The target is large ribosomal subunit protein bL9 from Candidatus Uhrbacteria.

Target sequence: MKVILLRDVKGQGKEGEVIEVSEGYARNFLFPQNVAVQATETVLRERKEREVIAERRDKKALDAAAKLSAALDGFEVEIPQKVNEQGGLYGSVQAQVIADALKKQKFAVTSDMVSMREPIKEAGDYSVTINLPHGFEALVTIHIVSKGKAEKV

Starting binder sequence: SREEQKRVAKYYFELYALYYRLYKAGIINEEEYFFLMQDLFEAYDEDLKGFSKKEQAEIDRLFQKMAKKFLAQ

Computed backbone of the complex, before any changes:
Amino acid sequence: MKVILLRDVKGQGKEGEVIEVSEGYARNFLFPQNVAVQATETVLRERKEREVIAERRDKKALDAAAKLSAALDGFEVEIPQKVNEQGGLYGSVQAQVIADALKKQKFAVTSDMVSMREPIKEAGDYSVTINLPHGFEALVTIHIVSKGKAEKV
Amino acid sequence: SREEQKRVAKYYFELYALYYRLYKAGIINEEEYFFLMQDLFEAYDEDLKGFSKKEQAEIDRLFQKMAKKFLAQ
């Protein structure tokens, strides 16, 4: 009789594997302990269908991450900030500020994706890594520019 | 006969209970326990071939009743 293992059974198979076992073993040991269930044609078909759907979804997600990476890599964005006479920012630019600037450019980027060693505290040009799903990443150039007239001391 | 059905069910139940106790006492590991149970029920299935389908169902019912009672303790 064919059964589907609900967990790993060392020496007999892994979780989700279909194995052939005796009826007595399944009925009197495996089923009562919820170690396995009978592998009916309906159950096997449903499992295969779910696997196909999951594979298609994973491929679509990987393709989407690759496209986002390609679109972001080498992208340049200006972020206007108030600066003092020395070029220092009154506040710092953190991951969220960069993520919001990229969202305005219609990129699906969250602050968790932005890799920074420390907040940006001066105007200038910075190279920032965006971490994407499936091991993709992109290098974005951030131009911190003066928003307007610096405050006179 | 009914006496033979009870004898077969009891014989396999006593081995089932023994292997369970050895496993719970840590004398055998889970892999050994599953192999012993697989071997036990392969022999059980072979012995049941000597009985009608109705008799096989009764032997199985008797076995499962004893096992359920044993595990509930």
């Amino acid at each position: 009789m064919k059964v589907i293992l609900l967990r790993d059974v060392k020496g007999q198979g892994k979780e989700g594997e279909v194995i052939e076992v005796s009826e007595g073993y399944a009925r009197n040991f495996l089923f009562p302990q919820n170690v396995a269930v009978q592998a009916t044609e309906t159950v096997l078909r449903e499992r295969k269908e779910r696997e196909v759907i999951a594979e298609r979804r994973d491929k679509k997600a990987l393709d989407a991450a690759a496209k986002l990476s390609a679109a972001l890599d080498g992208f340049e964005v200006e972020i206007p900030q108030k600066v003092n006479e020395q070029g220092g920012l009154y506040g710092s630019v953190q991951a969220q500020v960069i993520a919001d600037a990229l969202k305005k450019q219609k990129f699906a980027v969250t602050s968790d994706m932005v890799s920074m060693r420390e907040p940006i505290k001066e105007a200038g040009d910075y190279s920032v890594t965006i971490n994407l799903p499936h091991g993709f990443e992109a290098l974005v150039t951030i131009h911190i520019v003066s928003k307007g007239k610096a405050e006179k001391v | 006969s009914r006496e033979e059905q009870k004898r077969v069910a009891k014989y396999y139940f006593e081995l089932y209970a023994l292997y369970y106790r050895l496993y719970k006492a840590g004398i055998i590991n889970e892999e050994e326990y599953f192999f012993l149970m697989q071997d036990l029920f392969e022999a059980y299935d072979e012995d049941l071939k000597g009985f009608s389908k109705k008799e096989q169902a009764e032997i199985d019912r008797l076995f499962q009743k004893m096992a359920k009672k044993f595990l509930a303790q």

Every structure and outcome here is a computed prediction, and none is an experimental measurement.

## Variant 1

What do the binder replacements Q38D and Q64T do to affinity for the target?

Result: They lower predicted affinity.

In the parent sequence, Q38 on helix 2 hydrogen-bonds to target Q12 and rests against target Y25, while Q64 on helix 3 hydrogen-bonds to target N28. Both new side chains are shorter and may fall short of those partners, but the variant has no reliable pose to confirm this.

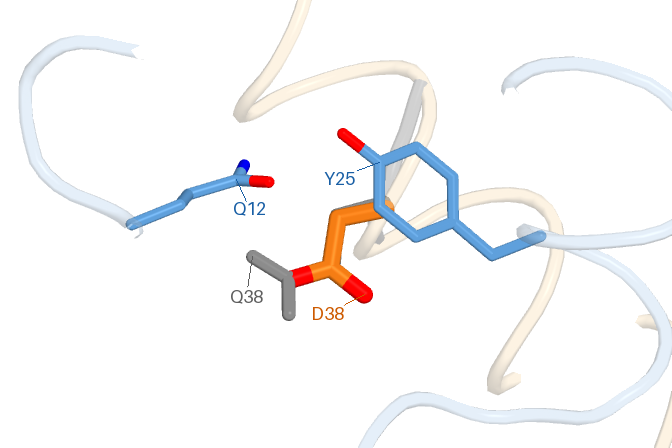
Q38D beside target Q12 and Y25, with the old side chain gray, the new one orange and target residues blue. Here and below, any dashes link polar atoms that lie close in one sampled model; a bond that most other predictions lack is treated as absent in the text.

## Variant 2

Can we order F34M, Q38M and F63L without worrying about losing binding?

Result: No, binding is expected to drop.

Binder F34, on helix 2, lies against target V9, F29, L30 and V35. Methionine keeps V9 and F29 and adds a backbone hydrogen bond to target Q12, but loses L30 and V35, perhaps because a thin chain covers this hydrophobic patch less well than a ring. Binder M38 keeps target Y25 but gives up the Q12 bond, and L63 on helix 3 still meets target N28.

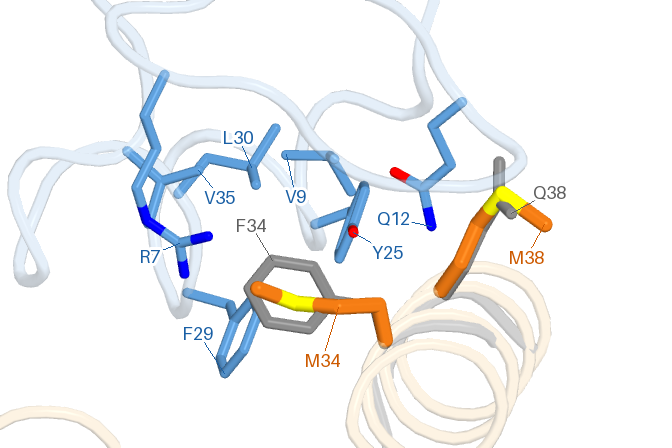
F34M and Q38M with target V9, Q12, Y25, F29, L30 and V35.

## Variant 3

Imagine a binder differing from the parent sequence only by F35M and F41Y. How would its affinity compare?

Result: Its predicted affinity is lower.

On helix 2, F35 only grazes target Q12, whereas F41 nestles among target G24, Y25, N28 and F29. Tyrosine's added hydroxyl may be hard to fit there, though the pose is uncertain and the replacements are not tested separately.

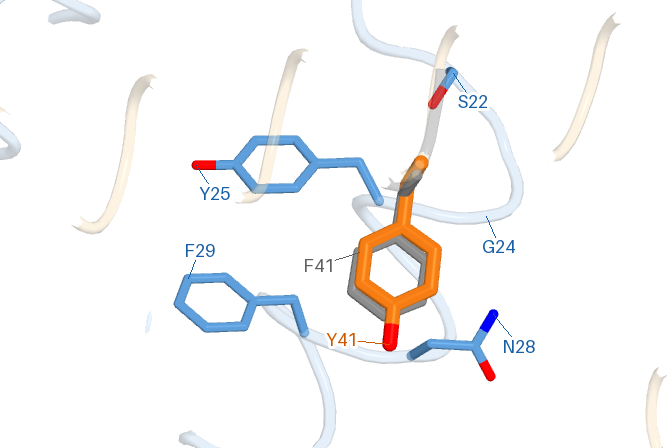
F41Y with target G24, Y25, N28 and F29.

## Variant 4

Is the Y33H and F34L variant affinity-enhancing, affinity-reducing or neutral?

Result: Strongly affinity-reducing, by prediction.

Binder Y33 and F34, neighbors on helix 2, both press on target F29. Histidine is smaller and more polar than tyrosine, and leucine lacks phenylalanine's flat face. No dependable pose emerges, plausibly because the hydrophobic cover over F29 shrinks.

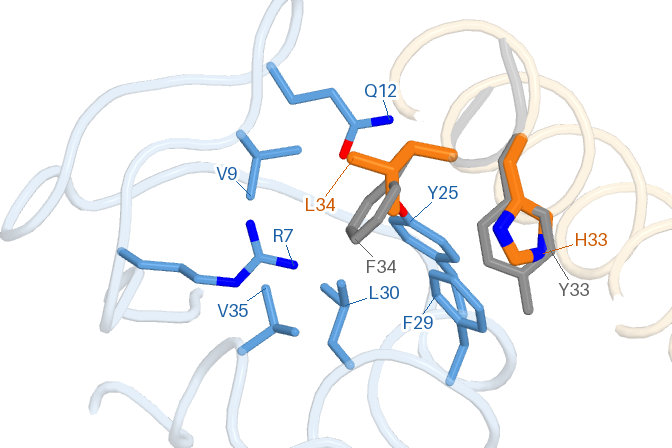
Y33H and F34L laid onto the parent's pose, near target V9, F29, L30 and V35.

## Variant 5

At a best estimate, do Y33F and F34V strengthen, weaken or preserve binding?

Result: They weaken it greatly, by this estimate.

Binder position 33 keeps its ring and loses only a hydroxyl, while position 34 shrinks to valine, which also suits helices poorly. Again the model cannot place the binder with confidence. Losing F34's reach across the hydrophobic patch is the likelier cause, though it is not isolated.

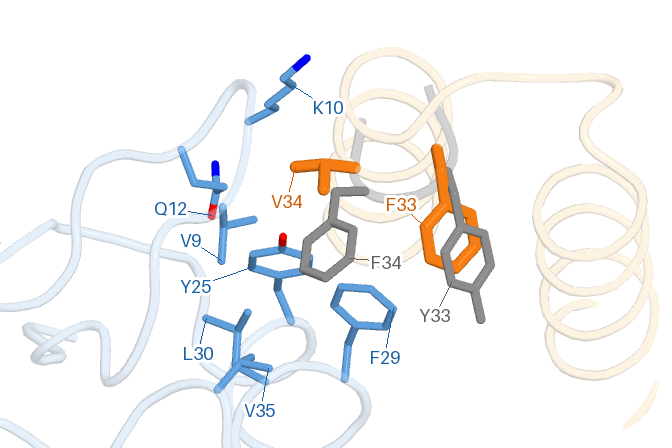
Y33F and F34V near target V9, F29, L30 and V35.

## Variant 6

What do the binder replacements K10L and A43E do to affinity?

Result: They raise predicted affinity, and this variant becomes the parent sequence.

Neither position 10 on helix 1 nor position 43 on helix 2 touches the target consistently, before or after, so contacts do not explain the gain. The pair makes the binder more negative and might affect its own fold.

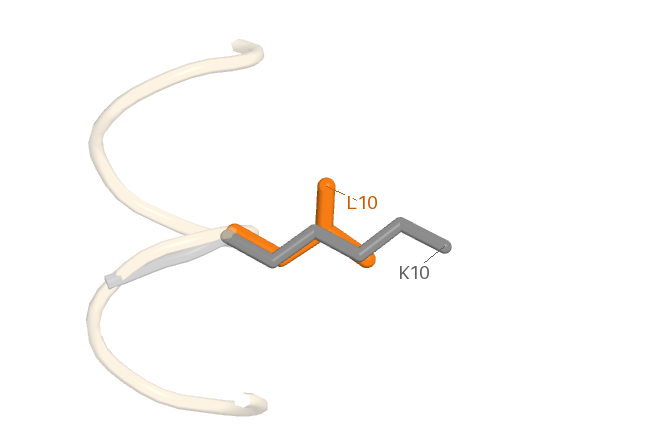
Binder K10L, with no target residue close enough to draw.

## Variant 7

Can we order E30L and D60F without fear of losing binding?

Result: No, the prediction is that binding drops.

Binder E30 on helix 2 forms a salt bridge with target R7, which leucine loses. D60 on helix 3 pairs with target R27 and hydrogen-bonds to target N28, whereas phenylalanine merely leans on them. Binder Y44 gains contact with target G24, but the added packing apparently cannot make up for removing both acids.

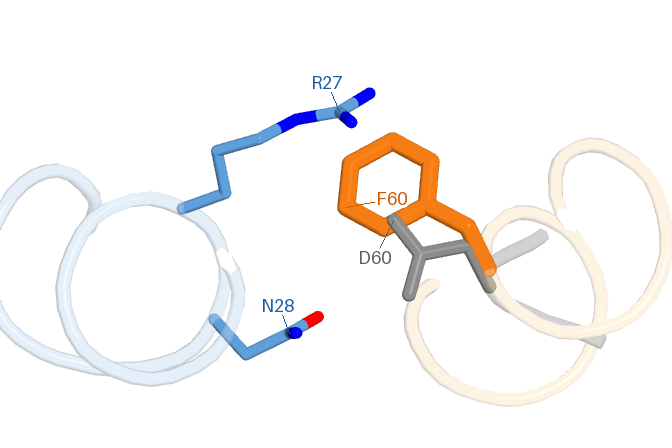
D60F with target R27 and N28.

## Variant 8

Suppose only F35L and D60N separate a binder from the parent sequence. How would its affinity compare?

Result: Modelled affinity is roughly unchanged, and the parent sequence stays.

Binder L35 brushes target Q12 much as F35 does. Uncharged N60 loses both the salt bridge to target R27 and the hydrogen bond to target N28. The contacts do not explain why this costs so little, but those bonds seem dispensable here.

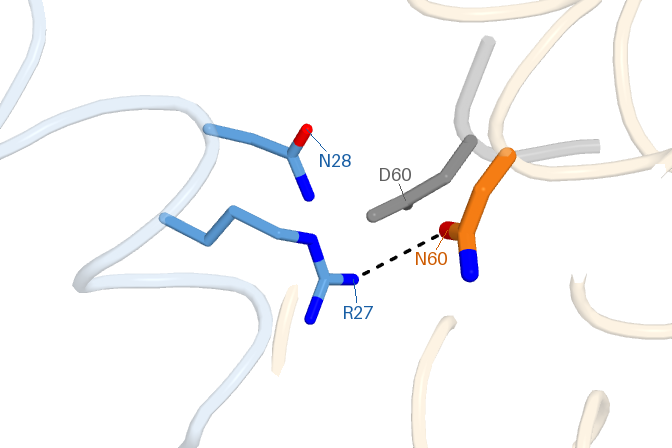
D60N with target R27 and N28.

## Variant 9

Would you class E31Q with Y33N as affinity-enhancing, affinity-reducing or neutral?

Result: Affinity-reducing, as computed.

On helix 2, Q31 still lies against target K10, though without glutamate's complementary charge. Binder N33 hardly reaches target F29, where tyrosine makes good contact. Weaker charge attraction, lost ring packing or both could be responsible.

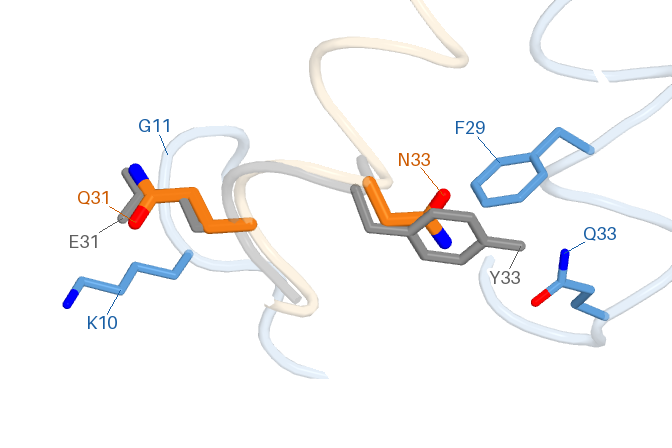
E31Q and Y33N with target K10 and F29.

## Variant 10

What is your best estimate: do Q38K, D60E and F63L strengthen, weaken or preserve binding?

Result: They strengthen predicted binding, and all are carried into the new parent sequence.

Binder K38 drops the hydrogen bond to target Q12 but keeps its long chain against target Y25. E60, a carbon longer than aspartate, retains the bonds to target R27 and N28 and now also packs against N28, which binder L63 only skims. The extra reach at 60 may help, but the credit belongs to the set. F63L also appears in variant 2, with the opposite outcome.

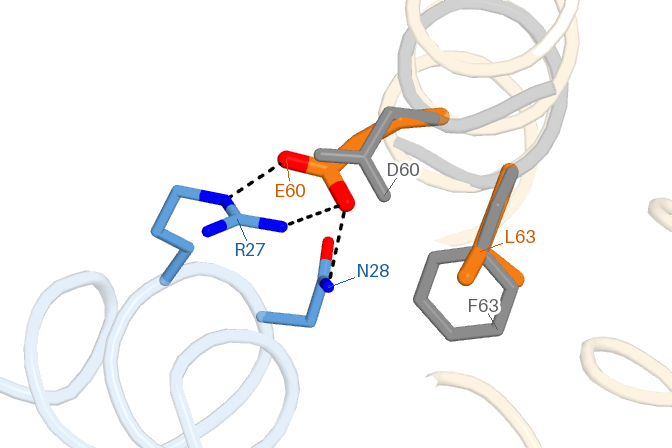
D60E and F63L with target R27 and N28.

## Variant 11

What happens to affinity with Y33A and K38V?

Result: Predicted affinity falls sharply.

Binder A33 loses target F29, V38 loses target Y25, and the binder adopts a different pose. These short side chains probably cannot reach the target's aromatic rings from their usual places on helix 2.

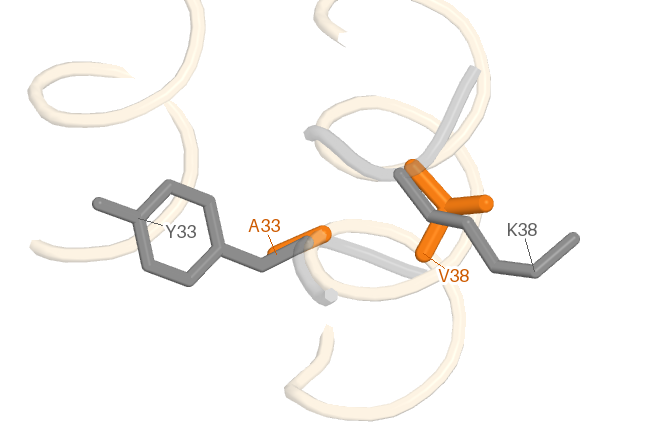
Y33A and K38V, with the old binder laid onto the new pose and no target residue close enough to draw.

## Variant 12

Can we order F41D and D45E and count on keeping binding?

Result: No, a large drop is predicted.

Aspartate puts a charge where F41's ring sits among target G24, Y25, N28 and F29. A turn further along helix 2, D45 hydrogen-bonds to target S22 and the backbone of target E23 and G24, an arrangement typical of an acid capping the start of a helix. Glutamate may be too long for that geometry. Both positions lose their contacts, and the pose changes.

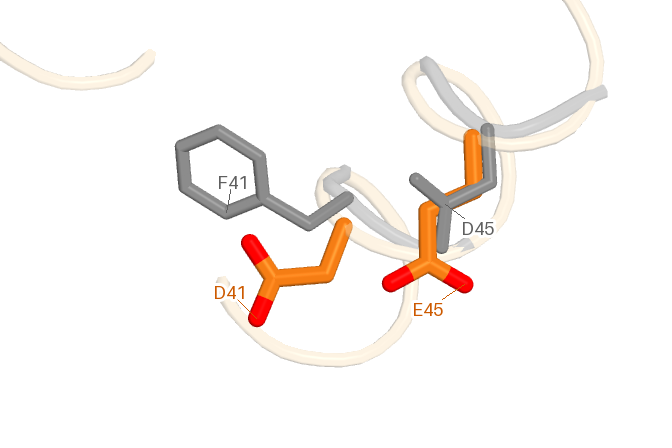
F41D and D45E, with the old binder laid onto the new pose and no target residue near enough to show.

## Variant 13

Picture the parent sequence with only F34M and E60Y changed. How would affinity compare?

Result: Computed affinity is much lower.

Binder M34 keeps target V9 and F29 but loses V35, as in variant 2. Y60 trades the polar bonds to target R27 and N28 for packing, like F60 in variant 7. Binder E31 gains a salt bridge to target K10 and binder K38 touches target Q12, without offsetting the loss. Since N60 is tolerated in variant 8, poorer coverage at 34 or bulk at 60 may matter more than the missing charge.

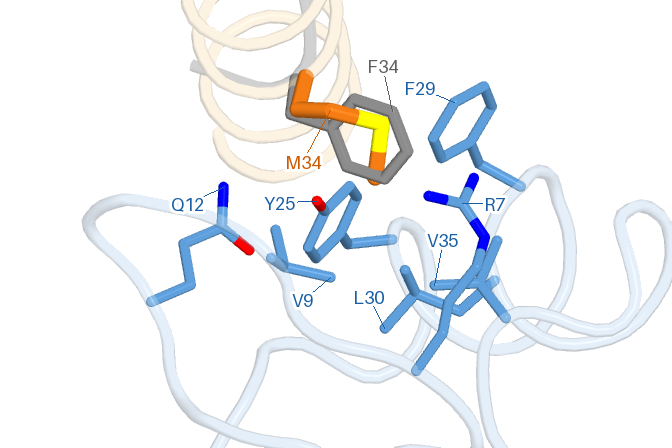
F34M with target V9, F29, L30 and V35.

## Variant 14

How would you classify F35L with L63R: affinity-enhancing, affinity-reducing or neutral?

Result: The prediction is affinity-reducing.

Binder L35 again just grazes target Q12. R63 packs against and hydrogen-bonds to target N28, and binder F34 regains target L30, but binder E60 loses its hold on target R27 and N28. Arginine may compete with E60 and bring unwelcome positive charge near R27.

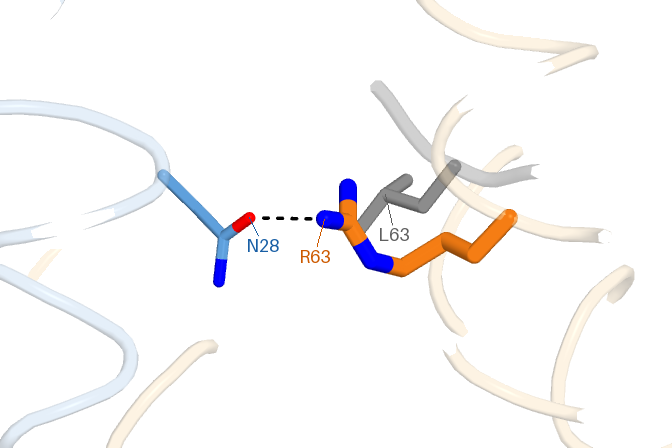
L63R with target N28.

## Variant 15

Would you estimate that E31Y, F41L and E60Q strengthen, weaken or preserve binding?

Result: They weaken it greatly, by this estimate.

The binder gives up the acids facing target K10 and R27, along with the ring lying against target Y25 and F29. No trustworthy pose results, so the effects cannot be separated, though every variant replacing F41 has fared worse.

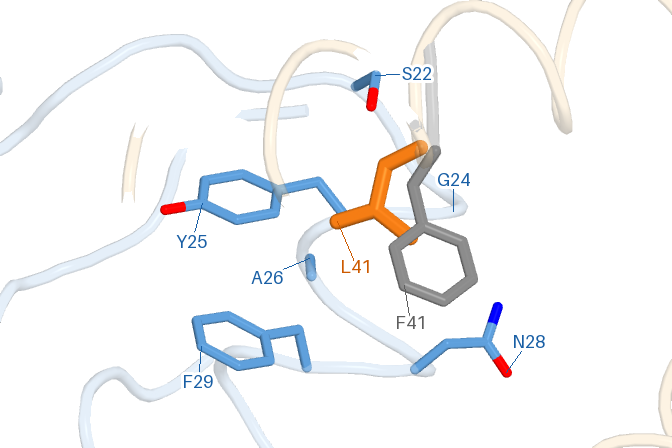
F41L laid onto the parent's pose, with target G24, Y25, N28 and F29.

## Variant 16

What do the binder replacements L22Q and F35N do to affinity?

Result: They raise predicted affinity, and both are kept.

Position 22 on helix 1 makes no lasting target contact with either side chain. At 35, asparagine hydrogen-bonds to target Q12, which phenylalanine and leucine only brush. An amide plausibly suits this polar partner better, although L22Q may contribute too.

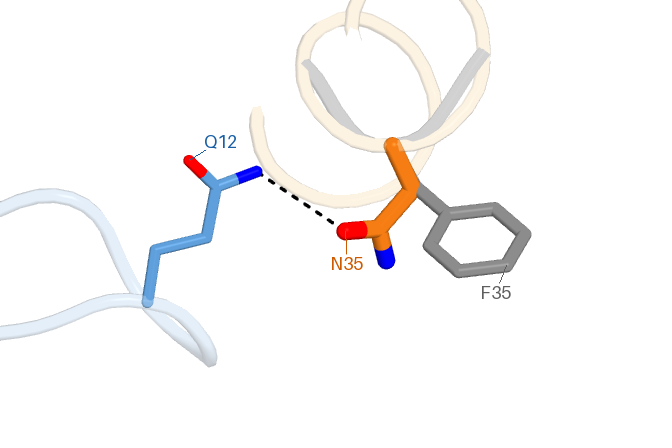
F35N with target Q12.

## What this target wants

Variant 16 is the best design overall, carrying K10L, L22Q, F35N, Q38K, A43E, D60E and F63L. Its interface is modelled with confidence, and its predicted binding is far better than the starting binder's.

Final binder sequence: SREEQKRVALYYFELYALYYRQYKAGIINEEEYFNLMKDLFEEYDEDLKGFSKKEQAEIERLLQKMAKKFLAQ

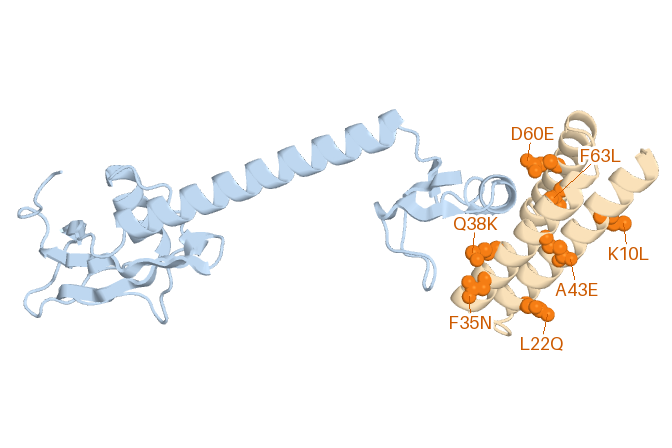
The final complex, with the target pale blue, the binder pale orange and side chains that differ from the start as orange spheres.

The predictions favor an aromatic core on binder helix 2. Y33, F34 and F41, together with M37, surround target F29, while F34 extends to target V9 and V35 and F41 to target G24, Y25 and N28. Beside this core they favor the long K38 against target Y25, an amide at 35 for target Q12, and aspartate at 45 for target S22 and the adjoining backbone.

At the edges, the favored design places binder E30 by target R7, E31 by target K10, E60 by target R27 and N28, and Q64 by N28, although the charge at 60 appears negotiable.

The predictions disfavor variants that replace F34 or F41, shrink Y33, shorten the side chain at 38, or put a ring at 60 or arginine at 63. Because replacements always come in groups, these preferences are inferences about individual positions.